Side-chain changes in a minibinder against Ribonuclease VapC

The starting design is a 63-residue minibinder that rests two helices and their connecting loop against Ribonuclease VapC from Verrucomicrobiota. All structures and binding effects described here are computed predictions, and none comes from an experiment.

Target sequence: MSKDLLLDTSVVIGHLRGSIDVLALANHQEELFLPLVALGELYKGALASNRPEHNRREIDDFLLIAGLLHPDSATADAYAYISVQLKCKGVPIPENDIWIAAVALECNMPLATRDAHFRKVDGLELIFW

Starting binder sequence: HRTPEQERQAGLFRIEEEEALADVRAKVASRAEHGYSEPQIAYLLDAAEDNVRKRTRRAIDRL

Folding the sequences together gives this model.
Amino acid sequence: MSKDLLLDTSVVIGHLRGSIDVLALANHQEELFLPLVALGELYKGALASNRPEHNRREIDDFLLIAGLLHPDSATADAYAYISVQLKCKGVPIPENDIWIAAVALECNMPLATRDAHFRKVDGLELIFW
Amino acid sequence: HRTPEQERQAGLFRIEEEEALADVRAKVASRAEHGYSEPQIAYLLDAAEDNVRKRTRRAIDRL
């Protein structure tokens, strides 16, 4: 079967707003995962929105169709490596995106994203939606 | 080709699957109270049940 697929915040936002259809784009055999930090970004967006309860409900609906991944010490090792490499190259990306990249590398998962700055992270398998 | 212990663990995963499916069905059914249409509910339910079944299948395959 195909590899499981990690989704970043941008892909989930696109799905919730109807600009992409994650279930149509993914192979139905693939299990979909969301890193915890991306959920935090989604919940923060819902709290700051004009419809916080509605937007939270849509995020919680998404968690019915995707698994949630929690970081561990191996994720922290990957985060540190990526962070130092990006600093040495002079091409920083947002801190939360480093954590998302760390999960993708640690779990050996392709990362589906709408954000081109993930190209700056060596070794990521990227799928742009 | 599983051992008896692996068969017992597979049985536990299937019980967990039944419980997770019931949870998903209840949560999705409650969305009718929040203005979801019948097609929206059917779509969400199908996707959510598929996710539960995939998770269980993967857990059993790793035994």

From the binder's first helix and loop, R31, H34 and Y36 gather around target R57 and D61. Along the second helix, Y43 meets target D21 and L23, while L44, A48 and N51 lie along a target helix bearing D61, L64 and I65. Binder K54 and R58 reach the acidic loops holding target D4, E30 and E31. Each round changes the binder and is compared with the baseline, the best design up to that point.

Round 1 combines H34D, A47E and K54R, which together are predicted to diminish binding sharply. In the baseline, H34 hydrogen-bonds to target R57, A47 grazes target L23 and I65, and K54 hydrogen-bonds to the backbone of target H28 and E30. The variant has no reliable bound position. A charge beside nonpolar residues or a bulkier group at the loop could be responsible, but the changes cannot be separated.

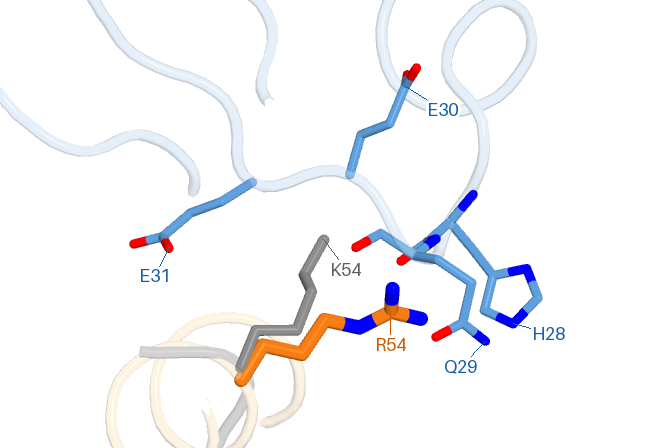
K54R overlaid on the earlier pose near target H28, Q29, E30 and E31, with the old side chain gray, the new one orange and target residues blue. In every panel, a dashed line is a polar contact in that particular model; the discussion ignores those that don't recur across predictions.

Round 2 tests A48M, which is predicted to be very harmful. The small alanine sits against target L64, and with methionine no dependable complex emerges. The helices probably approach too closely here to admit a long side chain, even a nonpolar one.

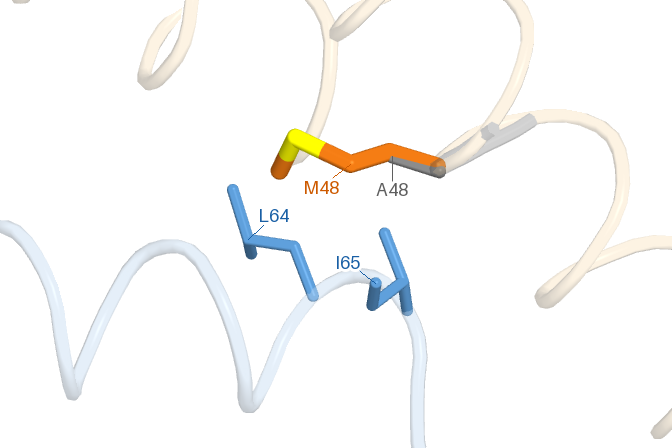
A48M superimposed on the earlier pose, with target L64 and I65.

In round 3, N51H is predicted to boost binding. The asparagine hydrogen-bonds to the backbone of target L64 and leans on I65. Histidine bonds to the backbone of I65 instead and contacts target E31, L64, I65 and A66. Its ring appears to cover more surface while remaining polar enough for exposed backbone. N51H enters the baseline.

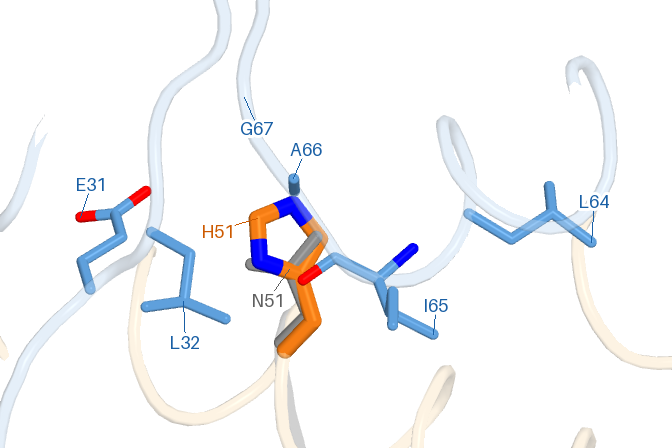
N51H among target E31, L32, L64, I65, A66 and G67.

Round 4 makes H34Q, a change predicted to be harmful. Glutamine, like histidine, lies against target R57 and hydrogen-bonds to it, so the contacts do not explain the decline.

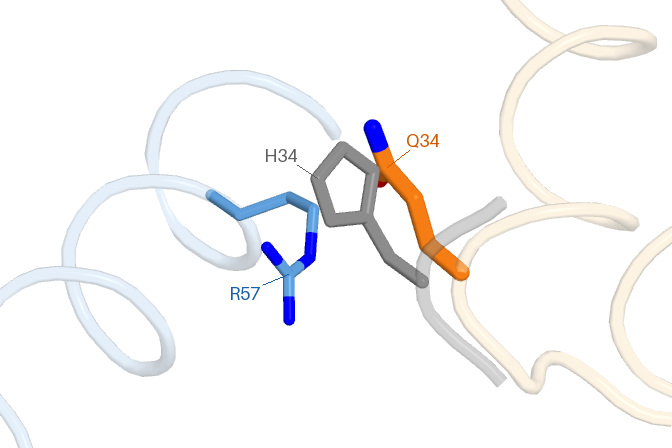
H34Q beside target R57.

K54Y, in round 5, is predicted to diminish binding greatly. The lysine rests on target Q29 and donates hydrogen bonds to the backbone of H28 and E30, whereas the tyrosine variant cannot be placed with confidence. A rigid, neutral ring is probably a poor substitute for a flexible, positive side chain at this acidic loop.

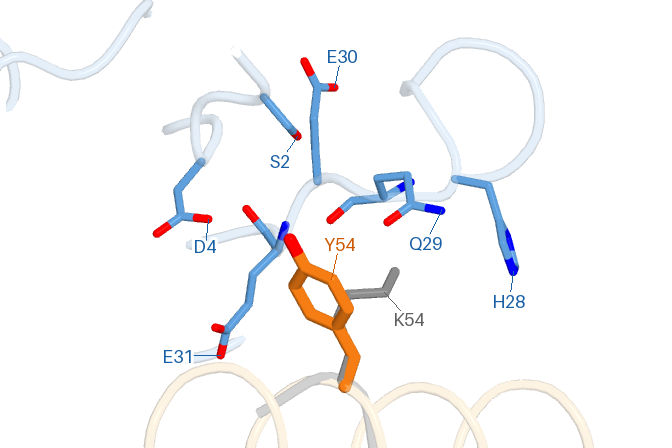
K54Y overlaid on the earlier pose, with target S2, D4, H28, Q29, E30 and E31.

Round 6 brings L44F, R57L and R62N, a set predicted to be very harmful. Binder L44 lies against target D61, the binder's own R57 only brushes target Q29, and binder R62 has no lasting partner. No trustworthy binding arrangement remains. Crowding by phenylalanine is plausible, since position 44 is the most engaged, but it is not tested alone.

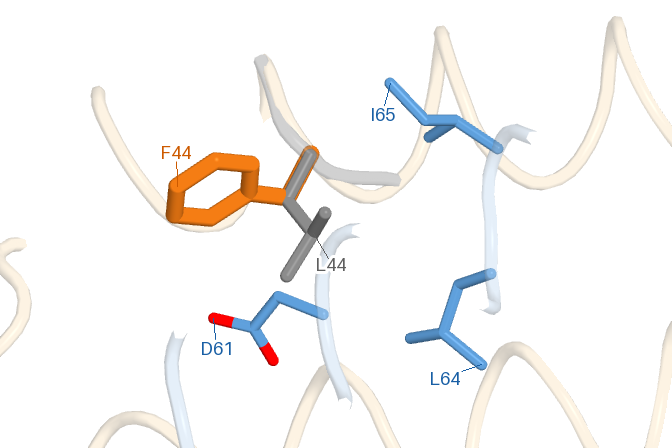
L44F superimposed on the earlier pose, near target D61, L64 and I65.

Round 7 introduces R53Y, which is predicted to be harmless but brings no gain. Neither side chain makes sustained contact with the target, and the loss of contact between binder K54 and target Q29 has no evident cost. The baseline keeps R53.

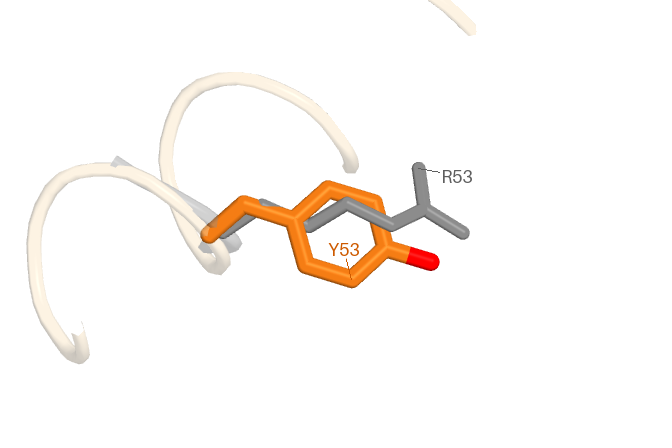
R53Y, with no target residue near enough to be drawn.

In round 8, L44H is predicted to diminish binding severely. Replacing the leucine that sits on target D61 leaves the binder without a credible docked position. Both histidine here and phenylalanine in round 6 put a flat ring at this site, which suggests that it suits leucine's branched, aliphatic shape.

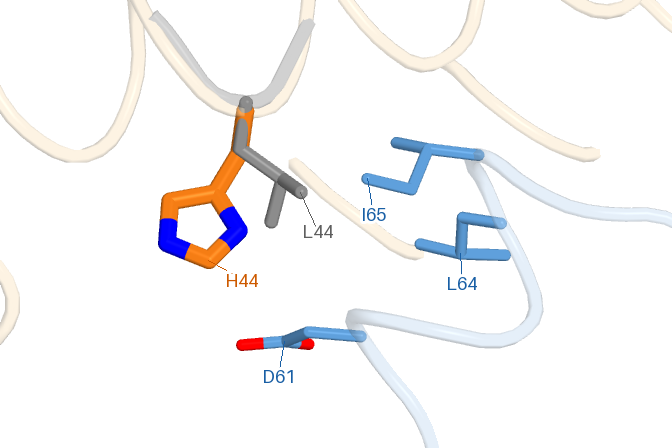
L44H overlaid on the earlier pose, near target D61, L64 and I65.

Round 9 joins R31A, R55Y and R58L, and the result is predicted to be highly harmful. Binder R31 and R58 form salt bridges with target D61 and D4, respectively, while R55 skims target E31. The variant's placement is uncertain. Removing this much positive charge opposite acidic residues may be the cause, though each change's share is unknown.

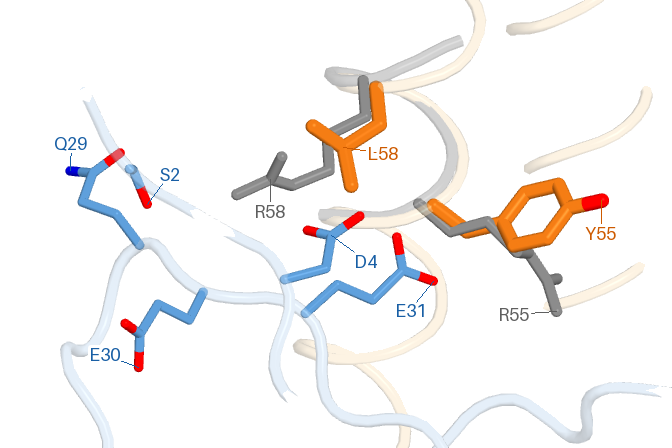
R58L and R55Y superimposed on the earlier pose, with target S2, D4, Q29, E30 and E31.

Round 10 takes R55Y alone, which is predicted to diminish binding. Tyrosine touches target E31 as lightly as arginine does, and binder H51 loses its contact with E31. The positive charge may help even without a salt bridge. The decline is smaller than in round 9, implying that the other changes there add to the damage.

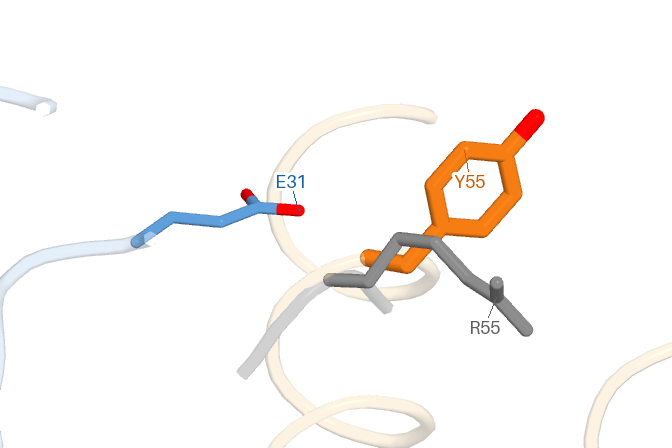
R55Y next to target E31.

R31M, the change in round 11, is predicted to be very harmful. The arginine lies along target R57, despite their like charges, and pairs with target D61. Methionine offers a long side chain without the charge, and no convincing complex results. The salt bridge therefore seems to outweigh any repulsion, consistent with the loss in round 9, which includes R31A.

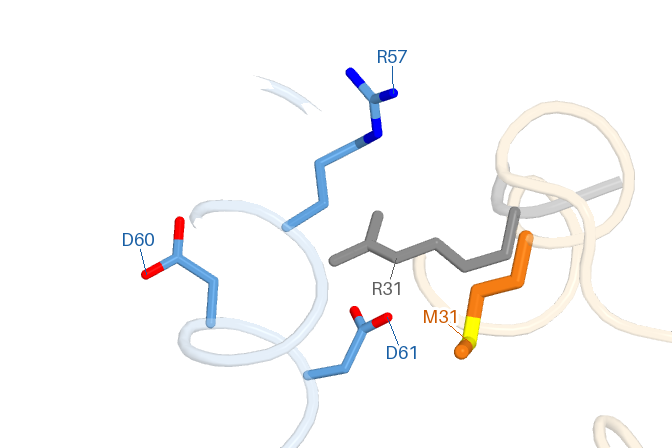
R31M near target R57, D60 and D61.

Round 12 groups H34Q, H51R and R55G, which are predicted to diminish binding sharply. The variant gives up the histidines at target R57 and at L64 through A66, along with the arginine near target E31, and its bound position is unresolved. H34Q alone costs less, so a poor fit of R51 or glycine's tendency to loosen a helix may contribute.

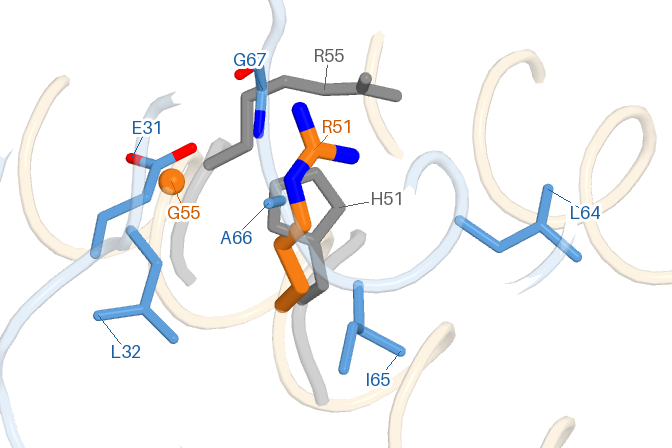
H51R and R55G with target E31, L32, L64, I65, A66 and G67.

Round 13 tests R58N, and it is predicted to be helpful. The arginine's salt bridge with target D4 and its packing on E31 give way to a hydrogen bond from asparagine to E31, while binder H51 loses touch with E31. An exposed salt bridge on a flexible side chain may be worth less than a short polar link, one that the leucine of round 9 could not form. R58N is carried forward.

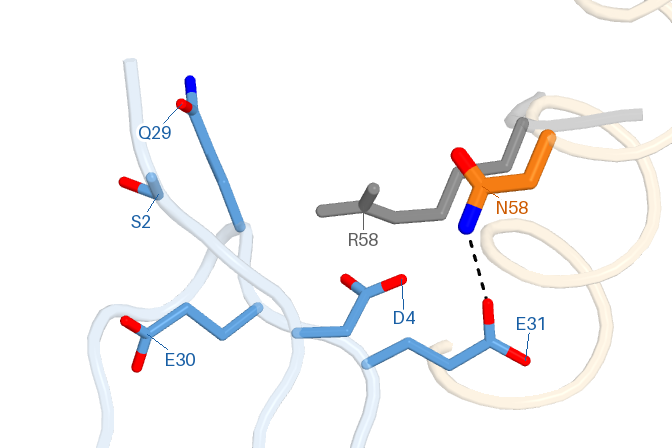
R58N with target S2, D4, Q29, E30 and E31.

In round 14, A47V is predicted to diminish binding. Valine presses on target L23 and I65, which alanine hardly reaches, so added contact brings no benefit. Its extra bulk may strain the fit, or its branching may destabilize the helix. The larger glutamate in round 1 fits a preference for a small residue.

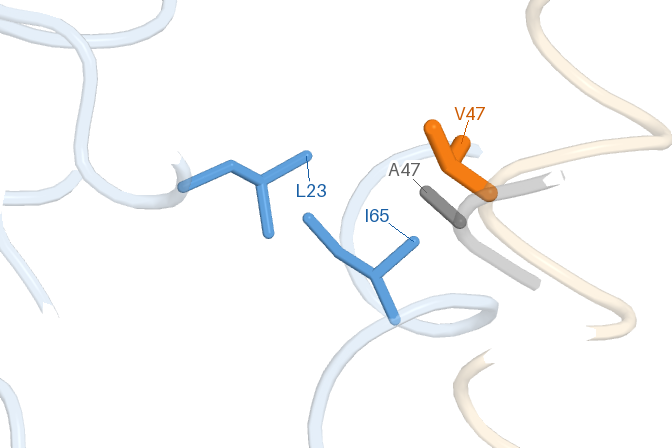
A47V beside target L23 and I65.

Round 15 combines K27R, A47F and R55F, which are predicted to be very harmful together. In the baseline, K27 grazes target L64, A47 lightly meets target L23 and I65, and R55 rests on target E31. The variant finds no reliable placement. Earlier single changes cast suspicion on bulk at 47 and a ring at 55, while the effect of K27R is unknown.

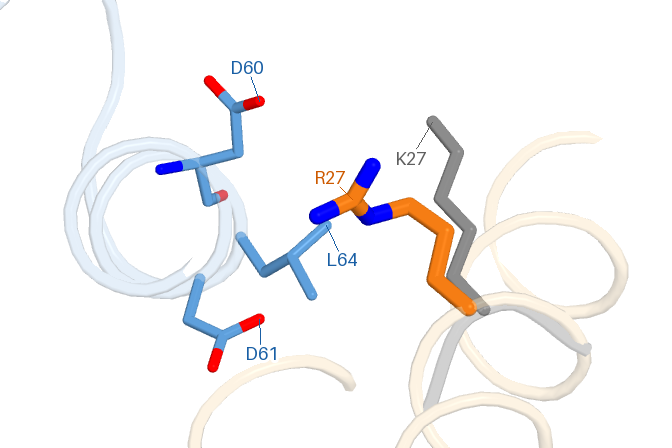
K27R overlaid on the earlier pose, near target D60, D61 and L64.

Round 16 combines K27I, H34D and Q40R, which are predicted to boost binding. Isoleucine settles against target L64, giving it a nonpolar partner where lysine makes only glancing contact. D34 stays against target R57 and replaces the hydrogen bond with a salt bridge, which the neutral glutamine of round 4 cannot do. R40 forms a salt bridge with target E58, where Q40 has no steady partner. All are kept, though none can be credited individually. Since H34D also appears in round 1, that loss probably involves A47E or K54R.

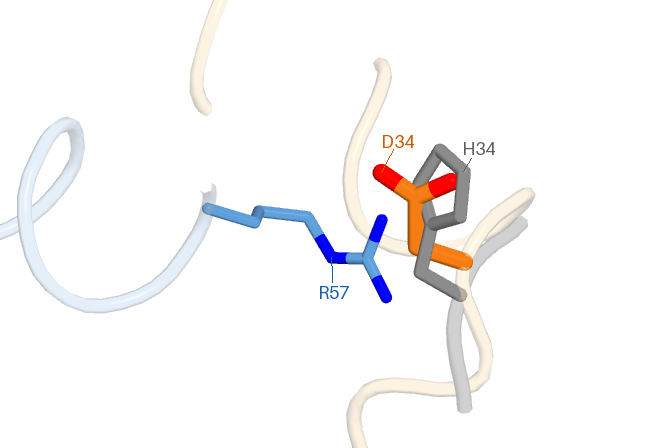
H34D beside target R57.

This design is the best overall. It carries K27I, H34D, Q40R, N51H and R58N, has a confidently modelled interface, and is predicted to bind far better than the starting design.

Final binder sequence: HRTPEQERQAGLFRIEEEEALADVRAIVASRAEDGYSEPRIAYLLDAAEDHVRKRTRNAIDRL

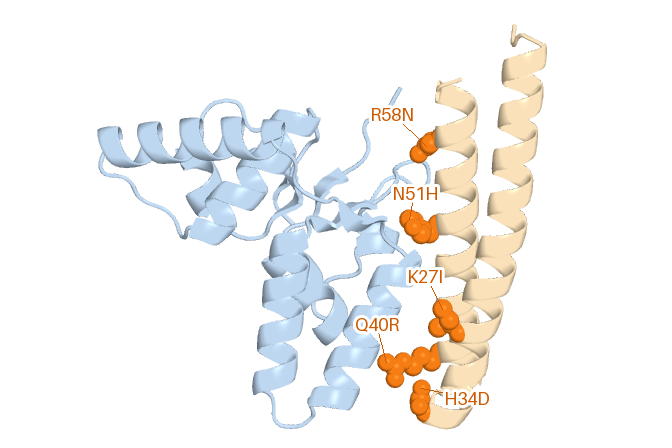
The final complex, with the target pale blue, the binder pale orange and side chains that differ from the start as orange spheres.

The predictions favor complementary charges along the target helix bearing R57, E58 and D61. Binder R31 pairs with D61, and the best design adds D34 opposite R57 and R40 opposite E58, although these arrive as a group with I27. Binder Y36 contacts target R57 and D61, and Y43 rests on target L23, but neither is varied. Around target L23, L64 and I65, the preference is for a close nonpolar fit, with leucine at binder position 44, alanine at 47 and 48, isoleucine accommodated at 27, and a polar histidine ring at 51. The target loop from H28 to E31 favors binder K54 for its backbone, R55 near E31 and the short, polar N58.

The changes to avoid, by these predictions, are removing the charge at binder position 31, placing glutamine at 34, enlarging 47 or 48, and putting rings at 44, 54 or 55.